The target was the DUF5655 domain-containing protein from Methanosphaera.

Target sequence: MTYGDKSIVEIIGDDEYPLCEMFNKLISRIDSKTSNVVKQINDDEIIYSNRNMEFAKIIPEEDHVKVIVEVPYDRIIDLSGRCSVEKFAGYNETDLVSFNITNQMDMQYAVSMYDQAYTYVKRLKL

Starting nanobody, numbered sequentially along the chain: EVQLVESGGGLVQAGGSLRLSCVASGITLENVVLAWYRQPPGNERDWVATIASDRTSYADSVKGRFTVSRDNAKNTLYLQMNSLEPEDTATYYCWDFDASIWGQGTLVTVSS

Predicted structure:
């Protein structure tokens, strides 16, 4: 699943990962934007949650960095149209919206989708 | 309280060298994923290098010229910068990937 079946920690320091620079930049960009978000670094994915509700995941794969956000797709703006949507598969019956980024020009799209999912989750009543 | 403090910046002529330090307090840097970023005047922060365990990765623009390292006994991250160019002028920040925290930065100015 991940690049070379390596852990997140192994990949972020791996000069041979073709997308290493993009992966490093994406994570730092996302980390700089949020308060009240918990980041969990598992072996094969990075998970972002607010008040114990997961809303985003990042997975460094062979040919792309996969991003998964949990948001009702009808409630977001997706200008690229390249998402795969799994209805009601997310936490609290959100949709799982997944897409792949392959270059640094895609970074703003990923940040936008992250921001929209975060905006949705932080406004939920518990 | 967790803090990262960068130092070692200054004015240097093109072709010169500097070593930057990032000292942590309130957190142990051993086994932590750490990175250097830089922000050129008027631009966004840009990735420079990451150290994770014994692994290191570098932006293409600095490969062969910059070396990231860690001294666990001193709880300090280093960036050795050689063959400096005017394009390396920036405020340099250390970043703790695990804790999602930034230092306050140290300015490096490379004159032609």
């Amino acid at each position: 699943m991940t690049y070379g079946d390596k852990s997140i920690v192994e990949i972020i320091g791996d000069d041979e990962y073709p997308l290493c620079e993009m992966f490093n930049k994406l994570i730092s960009r996302i980390d700089s934007k949020t308060s009240n978000v918990v980041k969990q670094i598992n072996d094969d994915e990075i998970i972002y949650s607010n008040r114990n509700m997961e809303f985003a995941k990042i997975i460094p794969e062979e040919d792309h960095v996969k991003v998964i956000v949990e948001v009702p797709y009808d409630r977001i703006i997706d200008l690229s149209g390249r998402c795969s949507v799994e209805k009601f598969a997310g936490y609290n019956e959100t949709d799982l919206v997944s897409f792949n980024i392959t270059n640094q020009m895609d970074m703003q799209y990923a940040v936008s989708m992250y921001d929209q999912a975060y905006t949705y989750v932080k406004r939920l009543k518990l | 309280e967790v803090q990262l403090v960068e130092s070692g910046g200054g004015l240097v002529q093109a072709g010169g060298s500097l070593r930057l330090s990032c000292v942590a307090s309130g957190i142990t840097l051993e086994n932590v994923v750490l990175a250097w970023y830089r922000q050129p005047p008027g631009n966004e922060r840009d990735w420079v290098a990451t150290i994770a365990s014994d692994r290191t990765s570098y932006a293409d623009s600095v490969k062969g010229r910059f070396t990231v390292s860690r001294d666990n006994a001193k709880n300090t991250l280093y960036l050795q910068m050689n063959s400096l160019e005017p394009e390396d002028t920036a405020t340099y920040y250390c970043w703790d990937f695990d804790a999602s925290i930034w230092g306050q930065g140290t300015l490096v100015t490379v004159s032609s």

All structures and changes in binding described here were computed, and none has been tested by experiment.

The first mutant combined Thr50Trp and Tyr58Arg in the binder's CDR2 and ranked far lower than the starting design. Thr50 had rested against target Ile12 and hydrogen-bonded to target Asn24, while the backbone of Tyr58 had bonded to target Asp15. The mutant could not be placed reliably on the target, so its contacts were unknown. Tryptophan may have been too large for the threonine's site, although the two mutations were not separated.

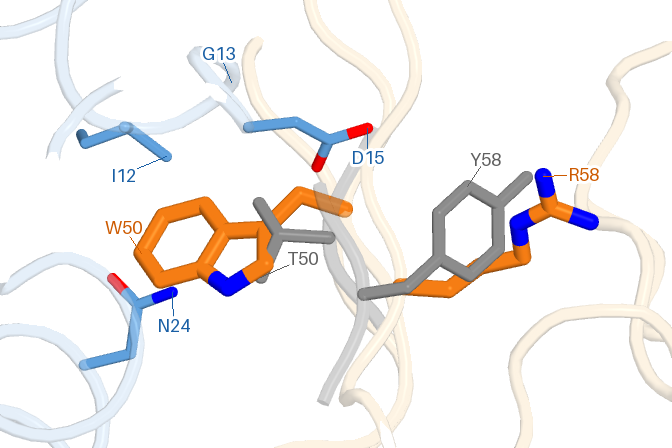
Thr50Trp and Tyr58Arg with target Ile12, Gly13, Asp15 and Asn24, with old side chains in gray, new ones in orange and target residues in blue. Throughout, dashed lines are the polar contacts of just the one model drawn; the text follows the consensus of the predictions, so the two can differ.

With Asp98Phe in CDR3, computed binding went up, and this mutant became the current lead. The aspartate had only grazed Lys39 and Ile41 on a target strand, whereas the phenylalanine lay against target Val9 and Ile41. An aromatic ring probably suited these aliphatic side chains better than a carboxylate, which is costly to withdraw from water.

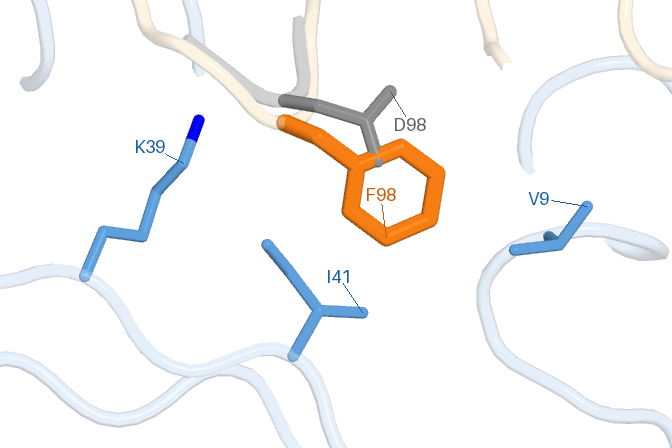
Asp98Phe with target Val9, Lys39 and Ile41.

Thr50Tyr together with Ser100Pro ranked far below the current lead. No dependable pose emerged to show what became of the contacts of Thr50, or of the hydrogen bonds from Ser100 to target Asp31 and Lys39. Either mutation could have been responsible: tyrosine again added bulk at position 50, and proline removed a hydroxyl while constraining the CDR3 backbone.

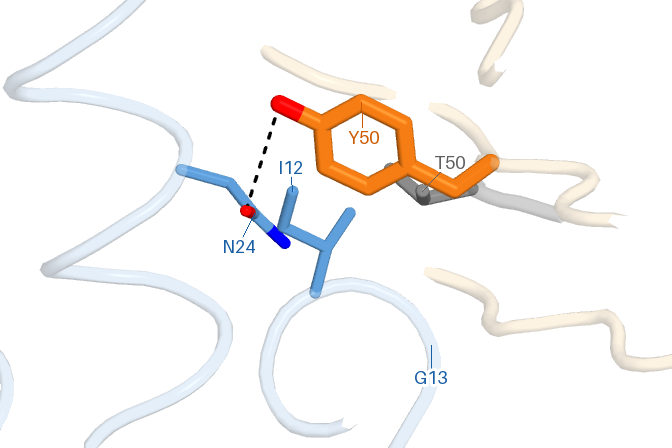
Thr50Tyr with target Ile12, Gly13 and Asn24.

Computed binding fell sharply with Arg55Ala and Ser100Asp. Alanine gave up the arginine's salt bridge to target Glu10 and scarcely reached target Gly13. Aspartate replaced the serine's hydrogen bonds with a negative charge beside target Asp31, and binder Trp95 and Trp102 lost contact with target Ile27 and Ser28, respectively. Lost attraction and added repulsion may both have contributed.

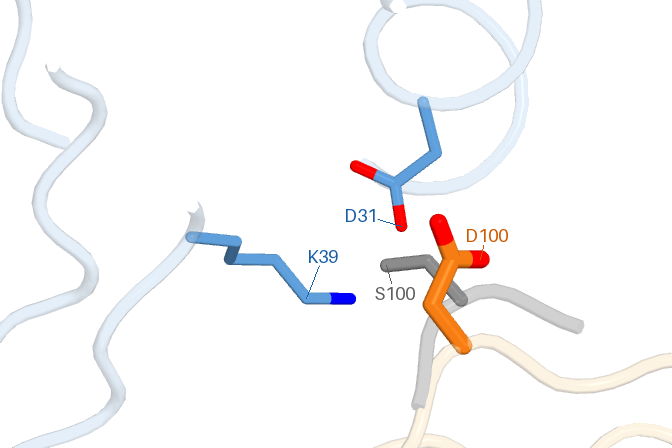
Ser100Asp beside target Asp31 and Lys39.

The mutant carrying Val33Met and Ser100Glu ranked much lower than the current lead. Val33, in CDR1, had touched target Val9 and Ile12, and Ser100 had bonded to target Asp31 and Lys39, but the new complex was too uncertain to interpret. Repulsion between the glutamate and target Asp31 was a plausible cause, although an effect of the longer methionine could not be excluded.

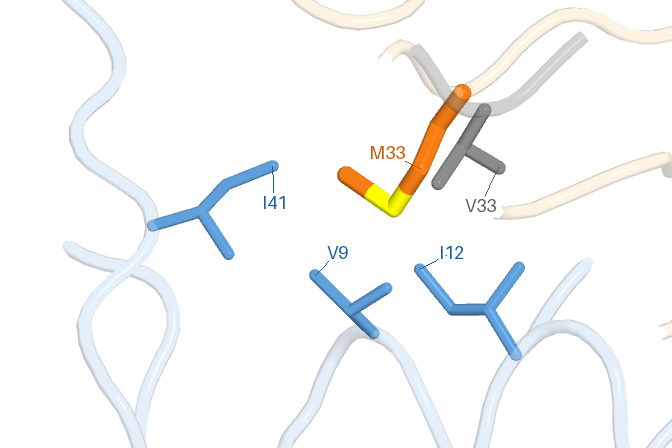
Val33Met with target Val9, Ile12 and Ile41.

Thr28Ser and Ser53Leu raised computed binding, and both joined Asp98Phe in the current lead. Binder position 28 made no persistent contact before or after, but Leu53 reached target Val9, which the serine had not engaged. Binder Val33 lost its contact with that valine, and binder Phe97 exchanged contacts with target Ile8 and Ile12 for packing against Lys39. The leucine's nonpolar contact was a possible source of the gain, but it was not tested alone.

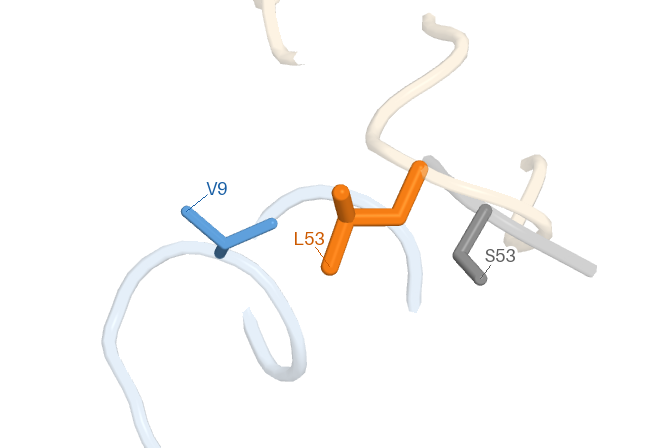
Ser53Leu with target Val9.

Introducing Val33Trp and Phe97Trp sent computed binding steeply down. Trp33 retained contact with target Ile12, added Val9 and bonded to the latter's backbone. Trp97 gained target Ile12, Phe23 and Asn24, including a hydrogen bond to Asn24, but gave up the phenylalanine's packing against Lys39, Ile41 and Ile46. Binder Leu53 also lost target Val9, and the salt bridge from binder Arg55 to target Glu10 disappeared. The larger rings appeared to make their contacts at the expense of more useful ones.

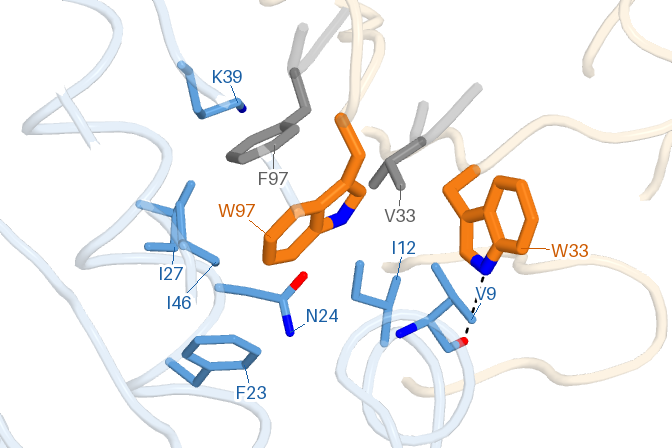
Phe97Trp and Val33Trp among target Val9, Ile12, Phe23, Asn24, Ile27, Lys39 and Ile46.

Leu53Met paired with Phe97Tyr ranked far lower than the current lead. Methionine only brushed target Val9, where leucine had fitted closely. Tyr97 kept target Ile27 and the backbone bond to Lys39, but it met Ile12 and hydrogen-bonded to Asn24 instead of lying against Lys39, Ile41 and Ile46. The hydroxyl's need for a polar partner may have drawn the ring away from the target strands.

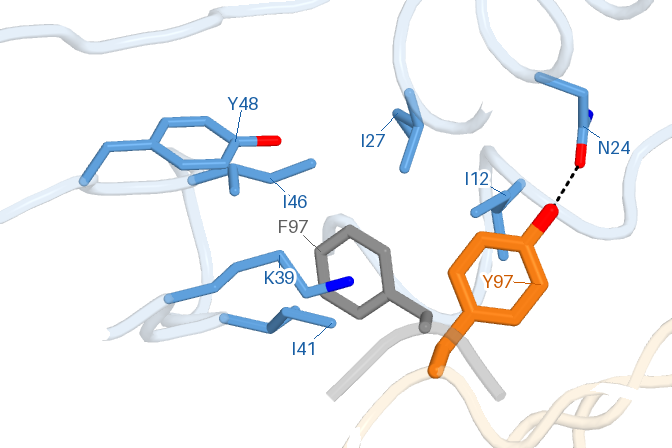
Phe97Tyr with target Ile12, Asn24, Ile27, Lys39, Ile41, Ile46 and Tyr48.

Leu53Ser and Phe98Asp, which restored two starting residues, lowered computed binding greatly. Ser53 no longer engaged target Val9, and Asp98 made only glancing contact with target Lys39 and Ile41, whereas phenylalanine had rested on Ile41. Binder Phe97 also lost its packing against target Lys39. Because Thr28Ser remained, the result supported the joint value of the two hydrophobic side chains, and both were kept.

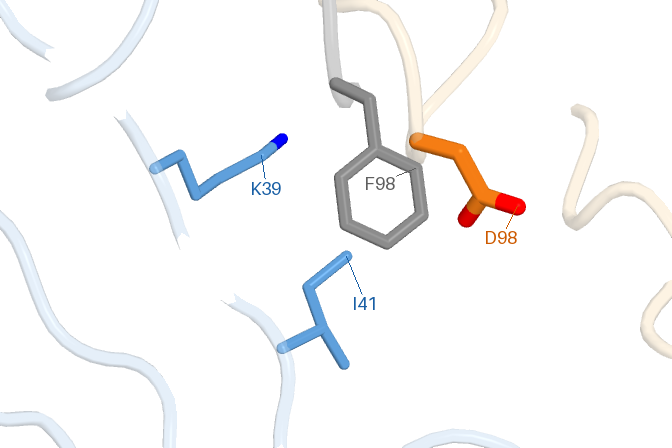
Phe98Asp beside target Lys39 and Ile41.

Val33Ala left the ranking essentially unchanged and was not adopted. Alanine kept little of the valine's contact with target Ile12. Elsewhere, binder Arg55 gained a salt bridge to target Asp14, binder Thr56 gained a backbone bond to target Gly13, and binder Phe97 traded packing against target Lys39 for Ile8. Either the valine contributed little or these adjustments offset its loss.

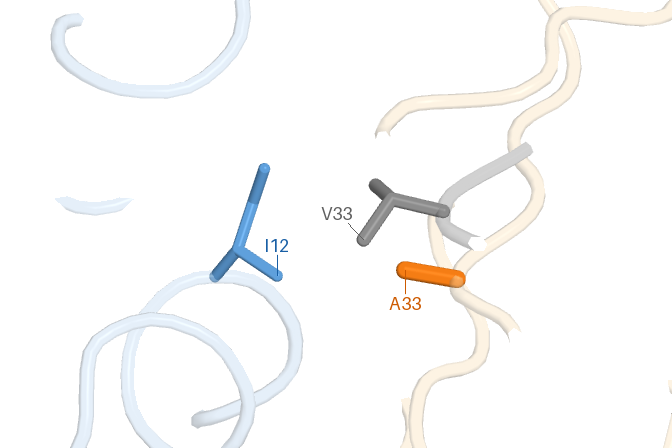
Val33Ala with target Ile12.

The CDR1 mutations Asn31Thr and Val32Ser ranked higher and were carried into the current lead. Neither position made a lasting contact with the target before or after, so the contacts did not explain the gain. An influence on the shape of the loop was possible but remained conjecture.

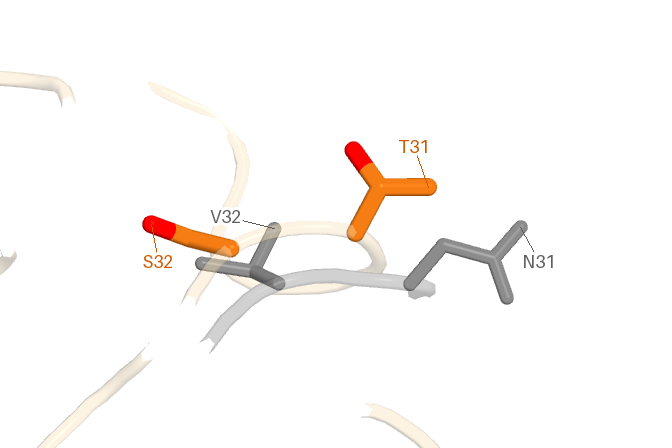
Asn31Thr and Val32Ser, with no target residue near enough to be drawn.

Computed binding held about level with Tyr58Phe, and the current lead was retained. The hydrogen bond to target Asp15 came from the backbone of this residue and survived the mutation. The tyrosine hydroxyl therefore seemed dispensable.

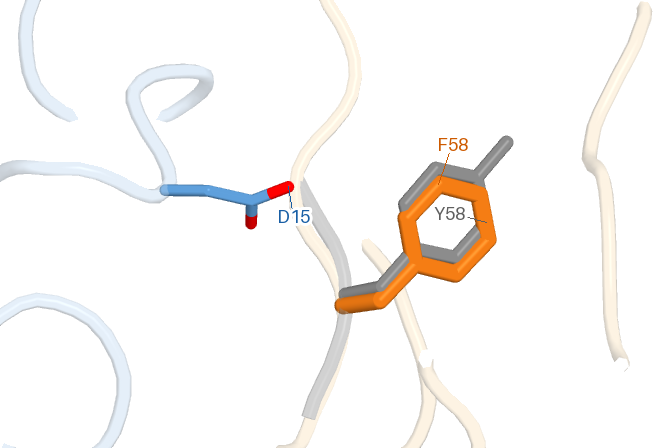
Tyr58Phe with target Asp15.

Tyr58His ranked lower than the current lead. The backbone bond to target Asp15 again persisted, but binder Lys63 lost its contact with that aspartate. New contacts from binder Val33 and Ala52 to target Val9, and a hydrogen bond from binder Trp47 to target Asn24, did not compensate. The smaller, more polar imidazole may have supported this part of the interface less well than the six-membered ring of tyrosine or phenylalanine.

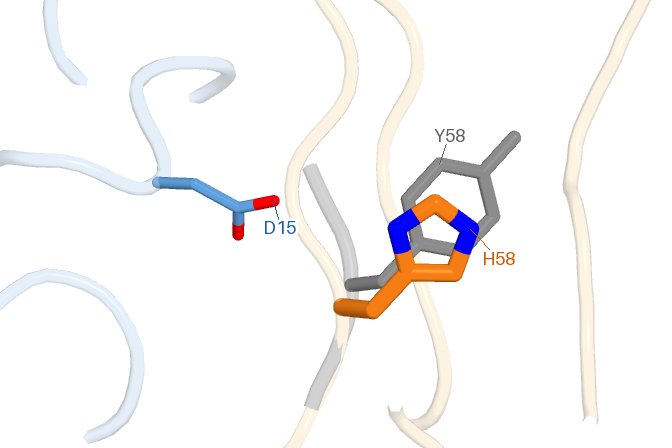
Tyr58His with target Asp15.

When Phe97Tyr was made alone, computed binding went down markedly. The ring again left target Lys39, Ile41 and Ile46 for Ile12, keeping Ile27 and the backbone bond to Lys39, and this time formed no bond to Asn24. Binder Tyr37 also lost its hydrogen bonds to target Ser28 and the Asn24 backbone. One added hydroxyl thus sufficed for a large predicted loss, probably because this largely nonpolar site accommodated neither extra bulk nor polarity well.

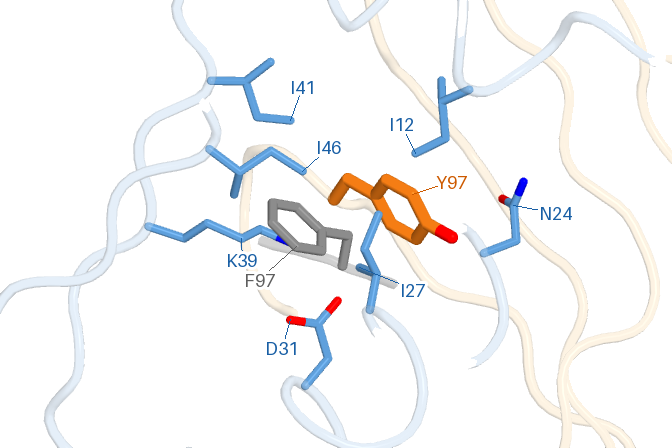
Phe97Tyr with target Ile12, Asn24, Ile27, Asp31, Lys39, Ile41 and Ile46.

A mutant with Arg55Val and Thr56His ranked below the current lead. Valine still touched target Gly13 but lost the arginine's packing and salt bridge with target Glu10. Histidine, like the threonine before it, only skimmed the target around Gly13 and Asp15. Loss of the charge pair was the likelier cause, in keeping with the Arg55Ala mutant, although both carried a second mutation.

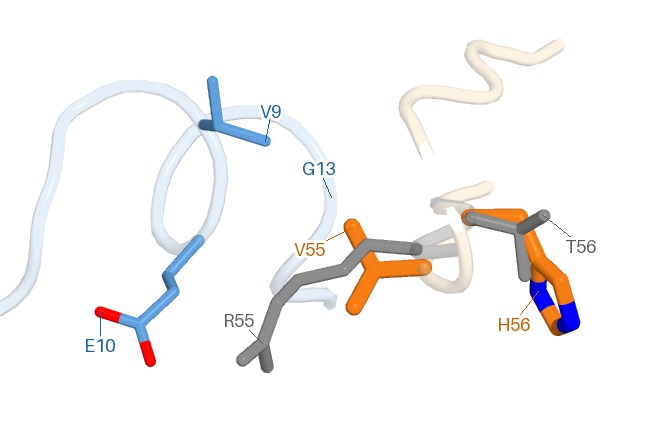
Arg55Val and Thr56His with target Val9, Glu10 and Gly13.

On its own, Tyr58Arg reduced computed binding. As with histidine, the backbone bond to target Asp15 remained while binder Lys63 lost contact there, and the arginine formed no salt bridge with the aspartate. A six-membered aromatic ring again seemed preferable. This mutant still adopted a defined pose, which suggested that Thr50Trp had contributed to the larger loss in the first mutant, although the backgrounds differed.

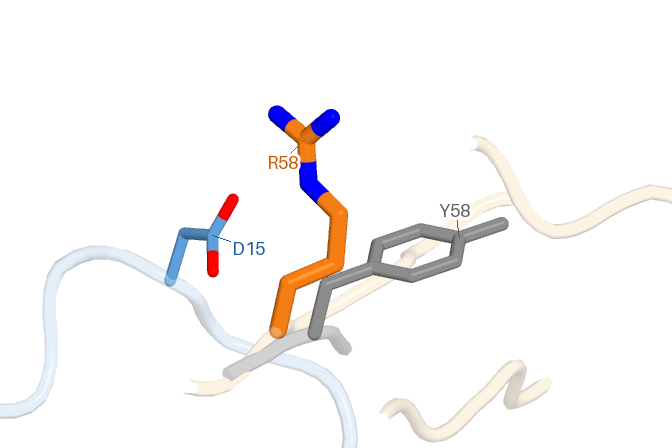
Tyr58Arg with target Asp15.

Thr56Lys combined with Ser57Asp ranked far lower. Thr56 had been peripheral, whereas Ser57 had sat against target Gly13 and hydrogen-bonded to the backbone of target Ile12. Modeling gave no trustworthy arrangement for the mutant. A charged aspartate cannot donate a hydrogen bond as serine does and would have lain near target Asp14 and Asp15, which made it the more likely cause.

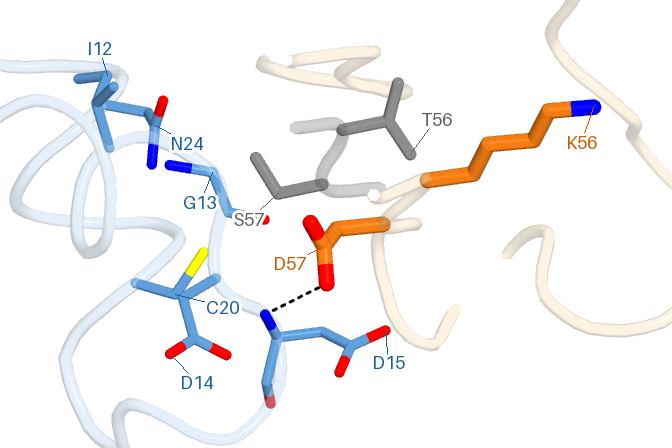
Ser57Asp and Thr56Lys with target Ile12, Gly13, Asp14, Asp15, Cys20 and Asn24.

With Thr56Arg and Ser100Asp, computed binding dropped substantially. Arg56 formed a backbone hydrogen bond to target Gly13, an interaction that threonine had also made in other designs. Asp100 lost the serine's bonds to target Asp31 and Lys39 and its contact with Thr34, and lay directly against Asp31. Binder Lys63 also parted from target Asp15. As in the earlier mutants with an acid at position 100, repulsion between carboxylates offered the simplest explanation.

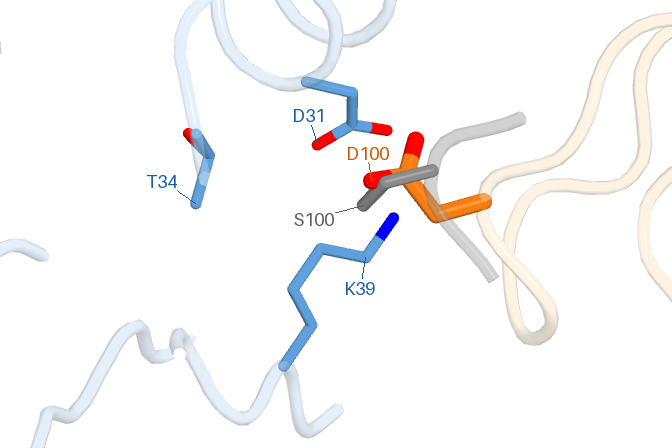
Ser100Asp with target Asp31, Thr34 and Lys39.

Phe98Ala and Ser100Leu together ranked far below the current lead. Alanine hardly reached target Lys39 and Ile41, against which the phenylalanine had lain. Leucine contacted target Asp31, Thr34 and Lys39 but could not reproduce the serine's hydrogen bonds, and binder Tyr37 lost its bonds to target Asn24 and Ser28. Removing a nonpolar contact and placing a nonpolar group among charged residues may each have carried a cost.

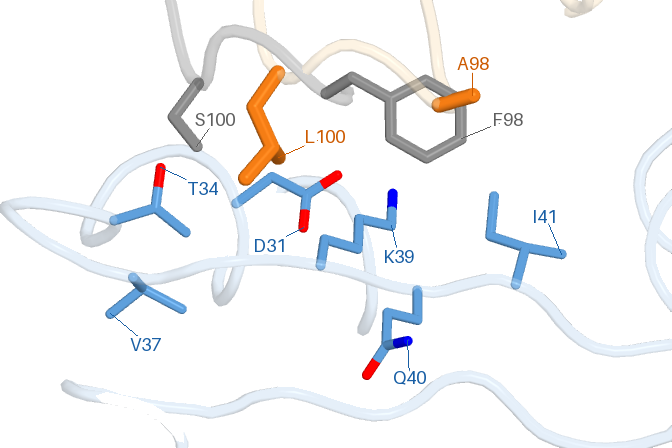
Ser100Leu and Phe98Ala with target Asp31, Thr34, Val37, Lys39, Gln40 and Ile41.

The best design overall carried Thr28Ser, Asn31Thr, Val32Ser, Ser53Leu and Asp98Phe. It ranked far higher than the starting nanobody, and its interface was predicted with confidence.

Final sequence: EVQLVESGGGLVQAGGSLRLSCVASGISLETSVLAWYRQPPGNERDWVATIALDRTSYADSVKGRFTVSRDNAKNTLYLQMNSLEPEDTATYYCWDFFASIWGQGTLVTVSS

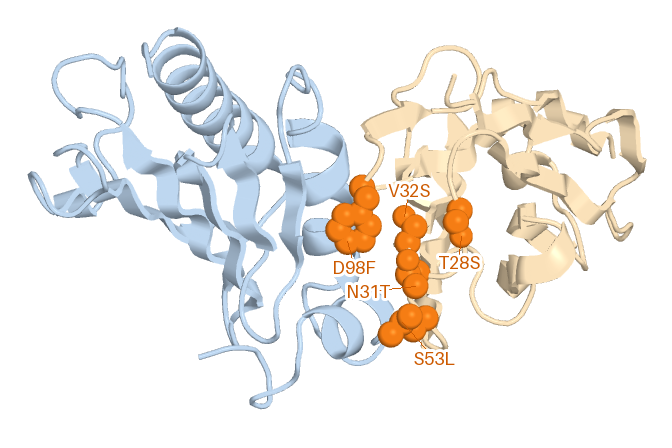
The whole final complex, with the target in pale blue, the binder in pale orange and side chains that differ from the start as orange spheres.

Taken together, the predictions favored a binder that covered the target's nonpolar side chains while preserving the polar contacts around them. They preferred phenylalanine at binder position 97, against target Ile27, Lys39, Ile41 and Ile46, and another at 98, against target Lys39 and Ile41. Evidence from paired mutations supported leucine at 53 for target Val9, arginine at 55 for target Glu10, and small hydroxyl-bearing residues at 50, 57 and 100. These hydrogen-bonded to target Asn24, the Ile12 backbone, and Asp31 and Lys39, respectively. Position 58 accepted tyrosine or phenylalanine, position 33 accepted valine or alanine, and binder Thr31 and Ser32 were favored as a pair without steady target contact. Binder Tyr37, Trp47, Trp95 and Trp102 lay along the target helix bearing Asn24 and Ser28, and binder Glu44 and Asp46 paired with target Arg29 and Lys25, but none of these was varied.

The predictions most directly disfavored tyrosine at binder position 97 and histidine or arginine at 58. Less certainly, because each came with another mutation, they argued against large aromatic residues at 50, bulky residues at 33, tryptophan at 97, proline or leucine at 100, and acidic side chains at 57 or 100, near the target's own aspartates.